# Shaping an antibody Fv against bacteriohemerythrin

How can one binding surface accommodate both hydrocarbon and charge? This site on bacteriohemerythrin from Hyphomicrobiales mixes nonpolar helical residues with arginines and is flanked by proline-containing loops. Nonpolar groups favor burial, whereas an arginine shielded from water needs polar partners. All structures and binding effects described here are computed predictions, not experimental observations.

Target sequence: MHPALPLGVPEMDADHAALEAMLDRVPHTRDEDLPALYAAIEAEVTSHFAREDVLMEAARVPVLDCHRIRHRELLDAIAARRPTERTSPDALRRTFAELAEAVTAHVDTVDRVTSRFLIAATAAPLEPAQAVG

Starting Fv: VH: DVQLQESGPSLVKPSQTLSLTCSVTGDSKRIPEWSWIRKFPGNRLEYMGFVLSNGYALYNPSLKSRISITRDTSKNQYYLDLNSVTTEDTATYYCANLIENYWGQGTLVTVSA VL: DIVLTQSPATLSVTPGNSVSLSCRASQSVSNYLHWYQQKSHESPRLLIKYASTLVSGIPSRFSGSGSGTDFTLSINSVETEDFGMYFCQQDYGLRYTFGGGTKLEIK

Modelled complex:
């Protein structure tokens, strides 16, 4: 995972740093320990998304529903790629690389948009948007 | 890949409403935030506002009383309406998704009597 | 809204020389500052994202630096195709803003 920048929301930034640290361990993890690392990363992503949902709900961000859909999609993809006893270490390392890219893309786009609304809510209550259409 | 294309009139009379359409092809898989930006004849860019697919919109305060950005998600189209135009609204208008770096080709709208 | 002030307004340069363009924000935008090039009759072209990350396909003679309020776009050894308008843009705030632009022209 390679998020380039903190989003400016401390709880999200801490969670993203924790995920980055876990993904950075993959090259230094023995083949037989990779399945346990995958399970640990899945658990951390699950907890991270739950904490983000709480933040978004509390701030009533307009992107809440769309963001939750992206969370569900990413969690479903992670669950579908869980290793089995027949998963080779090379295949699992490729799965970790794909997971790191997917998490990075989520942070750089979905979380980036969401963080703008969260920061605005912290500075002042969000005004009702001029909703159209 | 995603493609955006602006369409609408190239000439609008003062006091009328300028109405443009952004047609989007391809699939945005992130946050579908669609912006309108314009470039004036002096090459200055102005951010006008955005709309989300759920209809939430946010506008440049300088345009707030005159601007409306809407969408029709079934057509994957996004609309700009700018009321009560003057010659100062002559510009090239772009639709864009700035988060994912997609831009339309731009359309020149001239406001002239 | 966050105001981006670009300077100079116009920069005349002989091809082969190097230049730096300035963008100053009215409040911190962290690293959420992006640089665009716009040539006549074209859509803006993203060059640098997040202050310093070169966009894929952009020549390495372009580079960006800065954080917070002061940002610089540098072009080493300007080429004739580099002439045109340059804009900074921020997406730290809820509403995006653009700088006023710098026109890079042949001396």

The prefixes H: and L: mark the antibody's heavy and light chains, and unprefixed residues belong to the target. Numbering is sequential along each chain. Each variant is built from, and compared with, the working design, the best one so far.

## Variant 1: H:Y56F, H:I99W and L:G93P

This combination is predicted to bind more weakly and is set aside. In CDR-H2, H:F56 keeps the tyrosine's contacts with P62 and F117 but trades A129 for P128. In CDR-H3, H:W99 retains V113 and exchanges T109 for R116. In CDR-L3, L:P93 preserves a backbone hydrogen bond to R116 and adds contact with I119 and A120. Elsewhere, L:Y32 loses its hold on P6 and L7, which may offset the additions, but no single substitution can be blamed.

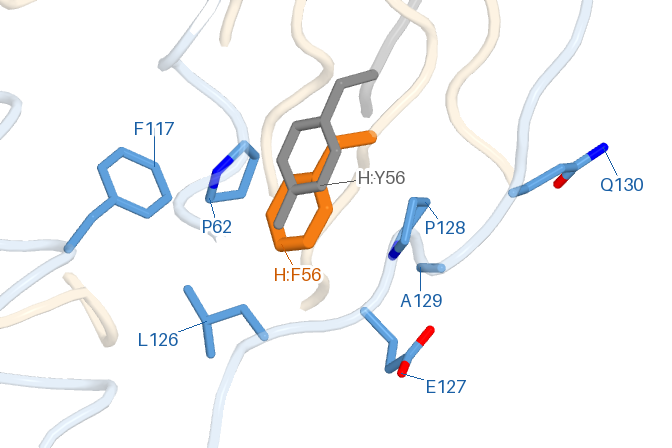
H:Y56F is shown near P62, F117 and L126 to Q130, with the old side chain gray, the new one orange and target residues blue. These views use one predicted model apiece and draw its polar contacts as dashes; the text goes by what most predictions agree on, which may be fewer bonds.

## Variant 2: H:K29I, H:R30G and H:N101D

Predicted affinity rises sharply, and this becomes the working design. In CDR-H1, H:K29 had a backbone hydrogen bond to R70, while H:R30 only grazed the target. Now H:I29 rests against T109, the backbones of H:G30 and H:S28 both bond to R70, and H:I31 gains contact with V63 and H67. Position H:101 in CDR-H3 makes no lasting contact before or after.

Removing two positive side chains near R70 plausibly eases repulsion and lets the loop settle, although the three contributions cannot be separated.

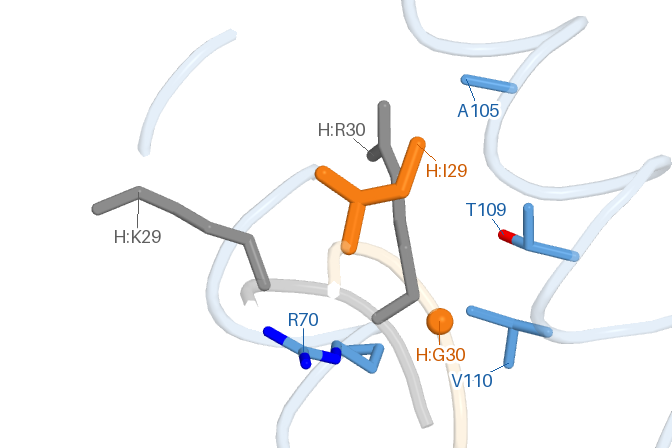
H:R30G and H:K29I are shown with R70, A105, T109 and V110.

## Variant 3: L:D91R

This substitution is expected to hurt badly and is dropped. In the working design, L:D91 of CDR-L3 forms a salt bridge with R112 and lies against R116. The arginine loses the bridge and merely brushes R116, and L:Y32 parts from L7. The likely cause is that a positive charge now faces two target arginines where a negative one complemented them.

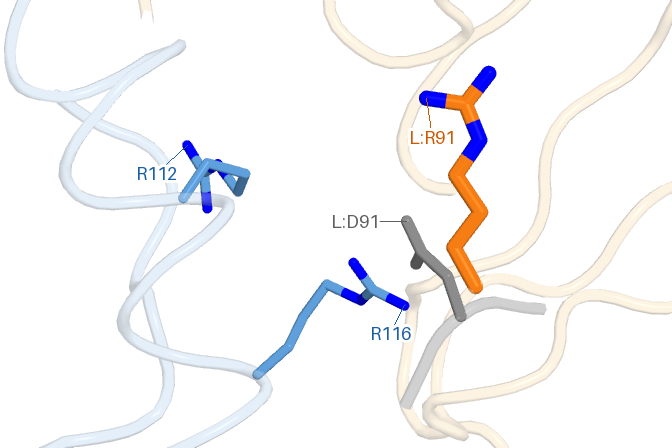
L:D91R is shown with R112 and R116.

## Variant 4: H:I29L, H:G30S and L:Y32F

The variant comes out far behind in the prediction. H:L29 gives up the isoleucine's contact with T109. H:S30 keeps the backbone bond to R70, but H:S28 loses its own, and H:I31 leaves V63 and C66. In CDR-L1, L:F32 still touches L7 and I119 but lacks the tyrosine's hydrogen bonds to S115 and the L7 backbone, as well as its R116 contact. With both chains disturbed, the cost cannot be assigned to one change.

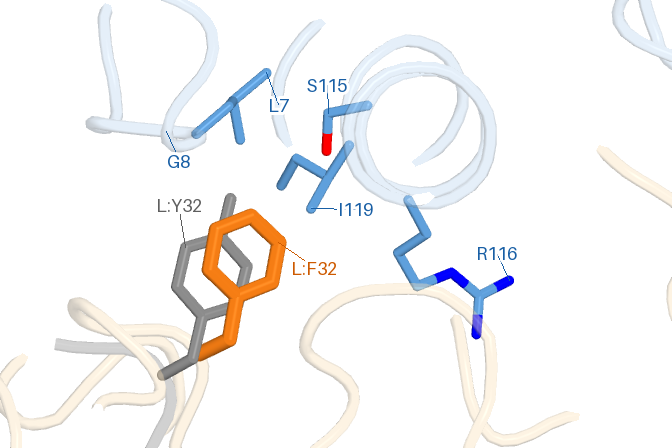
L:Y32F is shown with L7, G8, S115, R116 and I119.

## Variant 5: H:G30S

Serine alone is predicted to bind much more weakly, so glycine stays. The backbone bond from H:30 to R70 survives, but the neighbors suffer: H:S28 loses R70, H:I29 loses T109 and H:I31 loses V63. Glycine probably permits a backbone shape or a close approach that even a small side chain obstructs. This change could account for much of the previous variant's predicted loss.

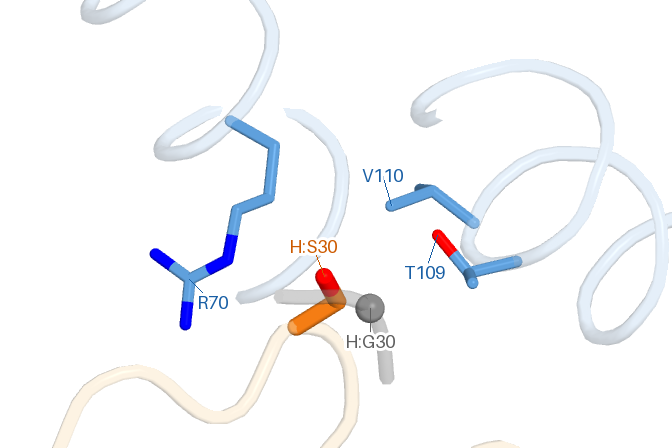
H:G30S is shown with R70, T109 and V110.

## Variant 6: L:N31K

The lysine is expected to help and joins the working design. In CDR-L1, L:N31 only skimmed P6, whereas L:K31 lies against L5. Its longer hydrocarbon stem may suit the leucine while leaving the charge in water. L:Y32 switches its hydrogen bond from the backbone of L7 to that of P6, and the H:I29 and L:G93 backbones gain bonds to R70 and R116, respectively. Some contacts lapse, including the bond from L:Y50 to R112, so the benefit may reflect a broader adjustment.

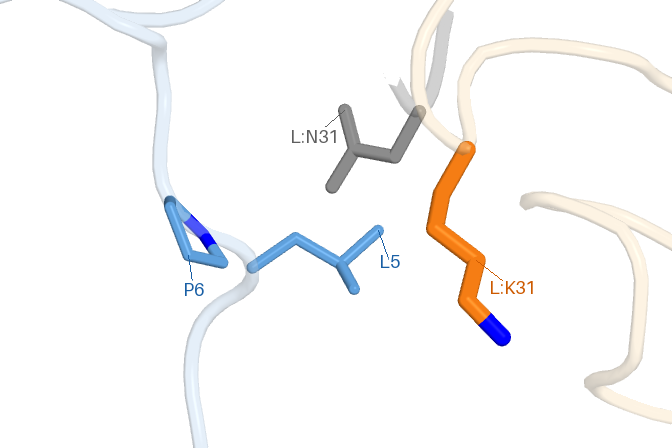
L:N31K is shown with L5 and P6.

## Variant 7: H:I31Y, L:Y92V and L:Y96K

Predicted affinity falls steeply, and the Fv adopts a different binding orientation. H:I31 had nestled among V63, C66, V110 and V113, but the tyrosine ends up loosely beside S47 and R51. In CDR-L3, position L:92 moves from I119 to the target's H28, and L:K96 lacks the tyrosine's packing and hydrogen bond with R116. An oversized ring at H:31 or a positive charge near R116 could each disfavor the original fit. None of the three is retained.

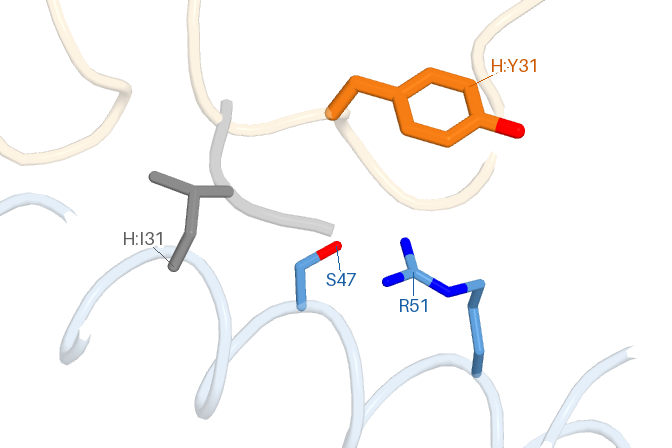
H:I31Y is shown with S47 and R51, with the old binder laid onto the new pose.

## Variant 8: H:F50D and H:G55P

This CDR-H2 pair is predicted to bind far more weakly and is discarded. H:F50 lay against F117, whereas the aspartate makes only a glancing contact with R116. H:G55 skimmed Q130 and A131, and the proline has no consistent partner. CDR-H1 also loses bonds to R70. A carboxylate is a poor match for an aromatic surface, and proline restricts the backbone, so either could be responsible.

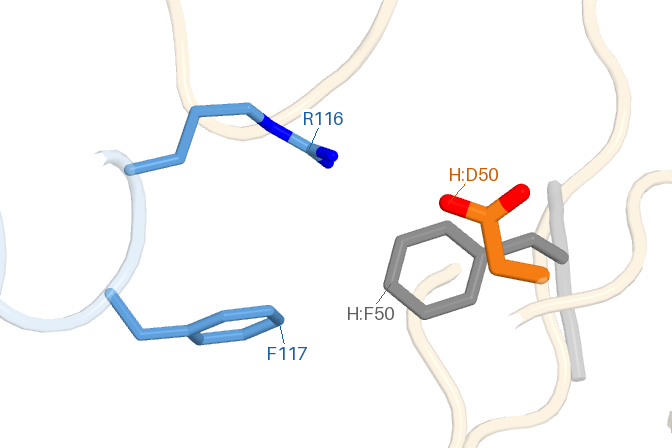
H:F50D is shown with R116 and F117.

## Variant 9: H:A57L and L:D91Q

These substitutions come out well behind in the prediction and are not kept. Beforehand, H:A57 in CDR-H2 lightly touches Q130, and the L:D91 backbone bonds to R112. Afterward, the complex cannot be modelled reliably, so new contacts cannot be read. Losing the negative charge at L:91 would fit the arginine result, but the bulkier leucine may also contribute.

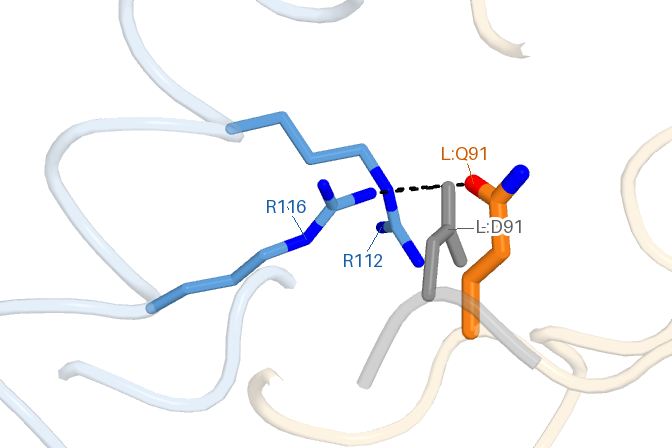
L:D91Q is shown with R112 and R116.

## Variant 10: L:R95L and L:Y96Q

The pair is predicted to bind more tightly, and both enter the working design. In CDR-L3, L:R95 had grazed R116, and the leucine makes no stable contact. L:Q96 only approaches R116, giving up the tyrosine's packing and hydrogen bond. Elsewhere, H:I99 gains R116, H:I31 regains H67 and L:Y50 reaches A4, while H:I29 loses its R70 bond.

The contacts at the substituted positions do not explain the gain. Removing a positive charge near R116 is one possibility, but neither change is tested alone.

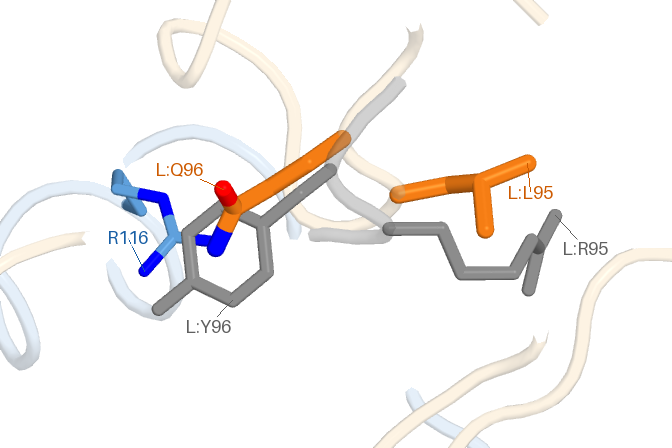
L:Y96Q and L:R95L are shown with R116.

## Variant 11: L:L94F

Phenylalanine is expected to hurt considerably, so leucine remains. L:L94 in CDR-L3 fits against R116, F117 and A120. The ring keeps the latter two and the backbone bond to R116, and it reaches L126, but both this residue and H:I99 stop packing against R116. A branched side chain may fit beside the arginine's hydrocarbon stem better than a broad, flat ring.

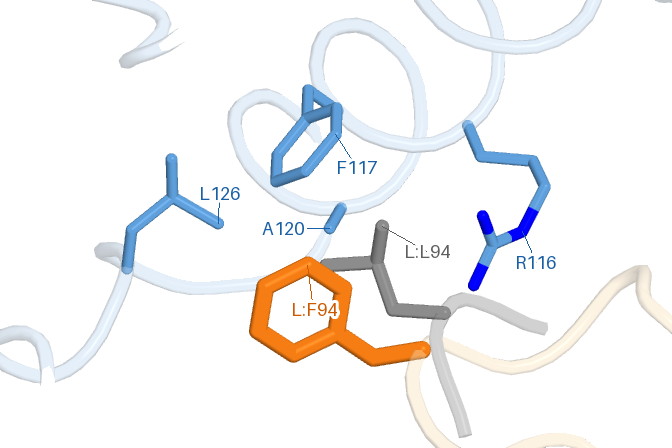
L:L94F is shown with R116, F117, A120 and L126.

## Variant 12: H:S28Y, H:I29W and L:Y50S

Predicted affinity falls markedly, and the Fv shifts on the target. H:Y28 loses the serine's backbone bond to R70. H:W29 makes such a bond but leaves T109 for E101, A102 and A105. In CDR-L2, L:S50 keeps L5 and loses A4. H:I31 also separates from V63, C66 and H67, suggesting that the large rings displace CDR-H1, though the light-chain change may share the cost. The working design stands.

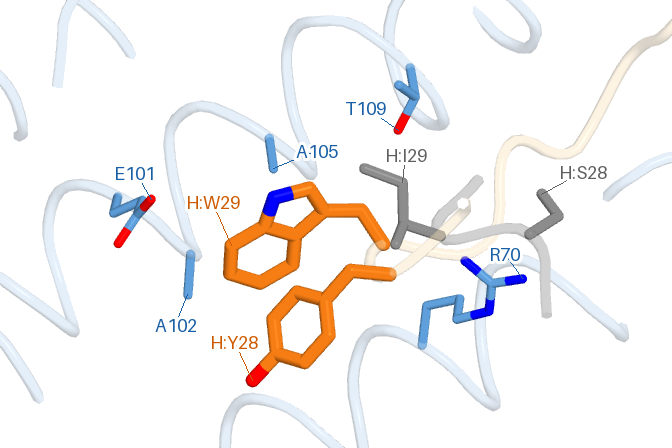
H:I29W and H:S28Y are shown with R70, E101, A102, A105 and T109.

## Variant 13: H:I31H, H:Y56R and L:Y32H

This set comes out far behind in the prediction, again with a shifted orientation. H:H31 abandons the isoleucine's patch of V63, C66, H67, V110 and V113 and only brushes R70. H:R56 keeps P62 but loses F117, P128, A129 and a hydrogen bond to the E127 backbone. L:H32 trades L5, P6 and R112 for L7. More polar side chains probably cover these surfaces less well, though their separate effects are unknown. All three are dropped.

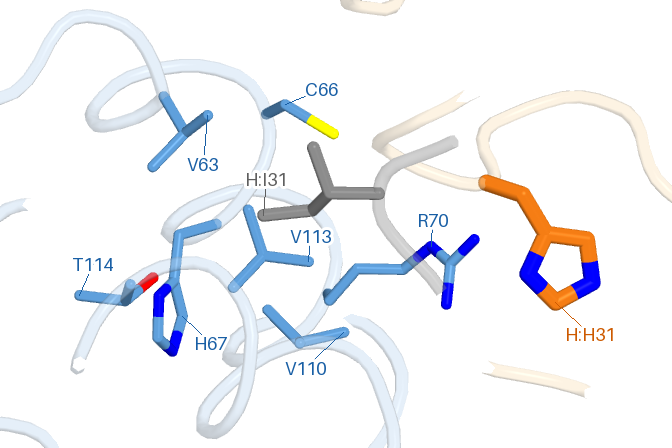
H:I31H is shown with V63, C66, H67, R70, V110, V113 and T114.

## Variant 14: L:Y92Q

Predicted affinity is essentially unchanged, and the tyrosine stays. Both side chains make only marginal contact with R112, R116 and I119. This CDR-L3 position appears to contribute little through its ring in the current fit.

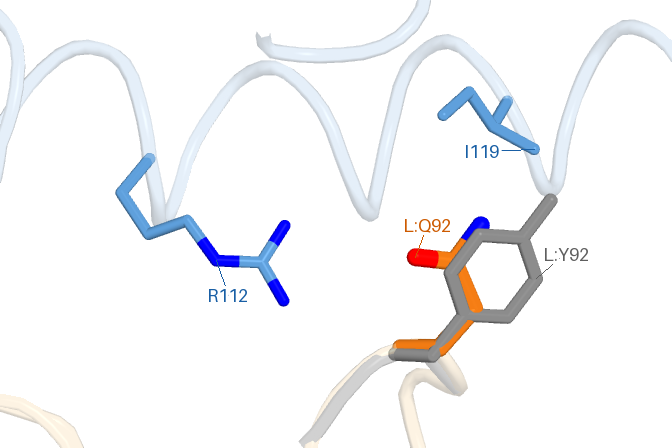
L:Y92Q is shown with R112 and I119.

## Variant 15: H:I31Q, H:I99V and L:Y32T

The combination is predicted to bind much more weakly and is rejected. H:Q31 disengages from the patch around V63 and V113, and L:T32 loses L5, P6 and R112. H:V99 moves from V113 and R116 to T109 and R112. A new salt bridge between L:K49 and D108 appears, but CDR-H1 loses its backbone bonds to R70. The added ion pair apparently cannot make up for such widespread losses.

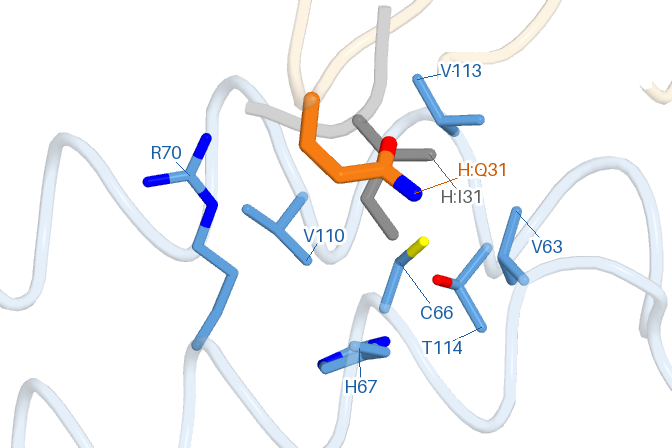
H:I31Q is shown with V63, C66, H67, R70, V110, V113 and T114.

## Variant 16: H:L52T

Threonine comes out about level in the prediction and is not adopted. In CDR-H2, H:L52 lightly touches V63 and F117, while H:T52 sits more firmly against V63. H:E33 gains V113 and H:N54 gains C66, yet these extra contacts bring no clear predicted benefit.

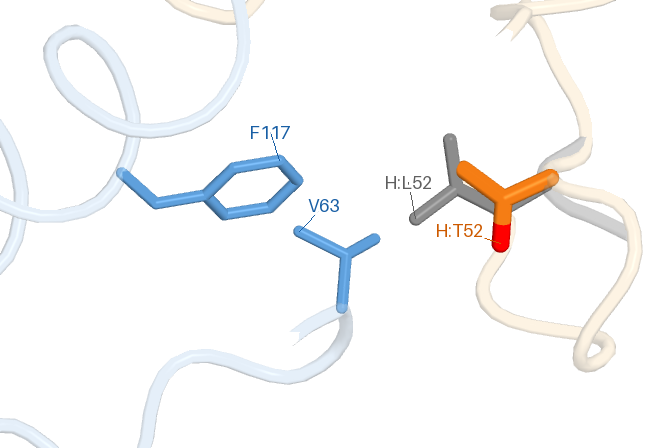
H:L52T is shown with V63 and F117.

## The resulting design

The best design is variant 10, which carries H:K29I, H:R30G, H:N101D, L:N31K, L:R95L and L:Y96Q. It is predicted to bind far more tightly than the starting Fv, and its interface is modelled with confidence.

Final Fv: VH: DVQLQESGPSLVKPSQTLSLTCSVTGDSIGIPEWSWIRKFPGNRLEYMGFVLSNGYALYNPSLKSRISITRDTSKNQYYLDLNSVTTEDTATYYCANLIEDYWGQGTLVTVSA VL: DIVLTQSPATLSVTPGNSVSLSCRASQSVSKYLHWYQQKSHESPRLLIKYASTLVSGIPSRFSGSGSGTDFTLSINSVETEDFGMYFCQQDYGLLQTFGGGTKLEIK

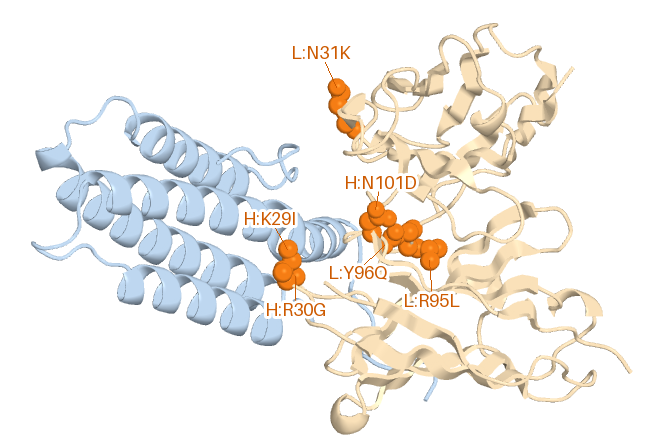
The final complex is shown with the target pale blue, the binder pale orange and side chains that differ from the start as orange spheres.

## What this target wants

The predictions favor a compact CDR-H1 that offers its backbone to R70. Glycine at H:30 is clearly preferred to serine, with H:I29 against T109 and H:I31 on the patch around V63 and V113. Every variant with an aromatic or polar residue at H:31 fares poorly, although each carries other changes.

Around R112 and R116, the favored arrangement uses acidic partners, L:D91 and H:E33, together with CDR-L3 backbone hydrogen bonds. Branched nonpolar residues at L:94 and H:99 lie against R116. The rings of H:F50 and H:Y56 cover F117, while L:K31, L:Y32 and L:Y50 meet the loop around L5. Positions L:92 and H:52 tolerate the polar replacements tried.

The predictions argue against a positive charge at L:91, a ring at L:94 and added bulk in CDR-H1. They do not disfavor positive charge everywhere, since lysine is expected to help beside L5. New contacts tend not to pay when they cost the fit around R70, V63 or R116.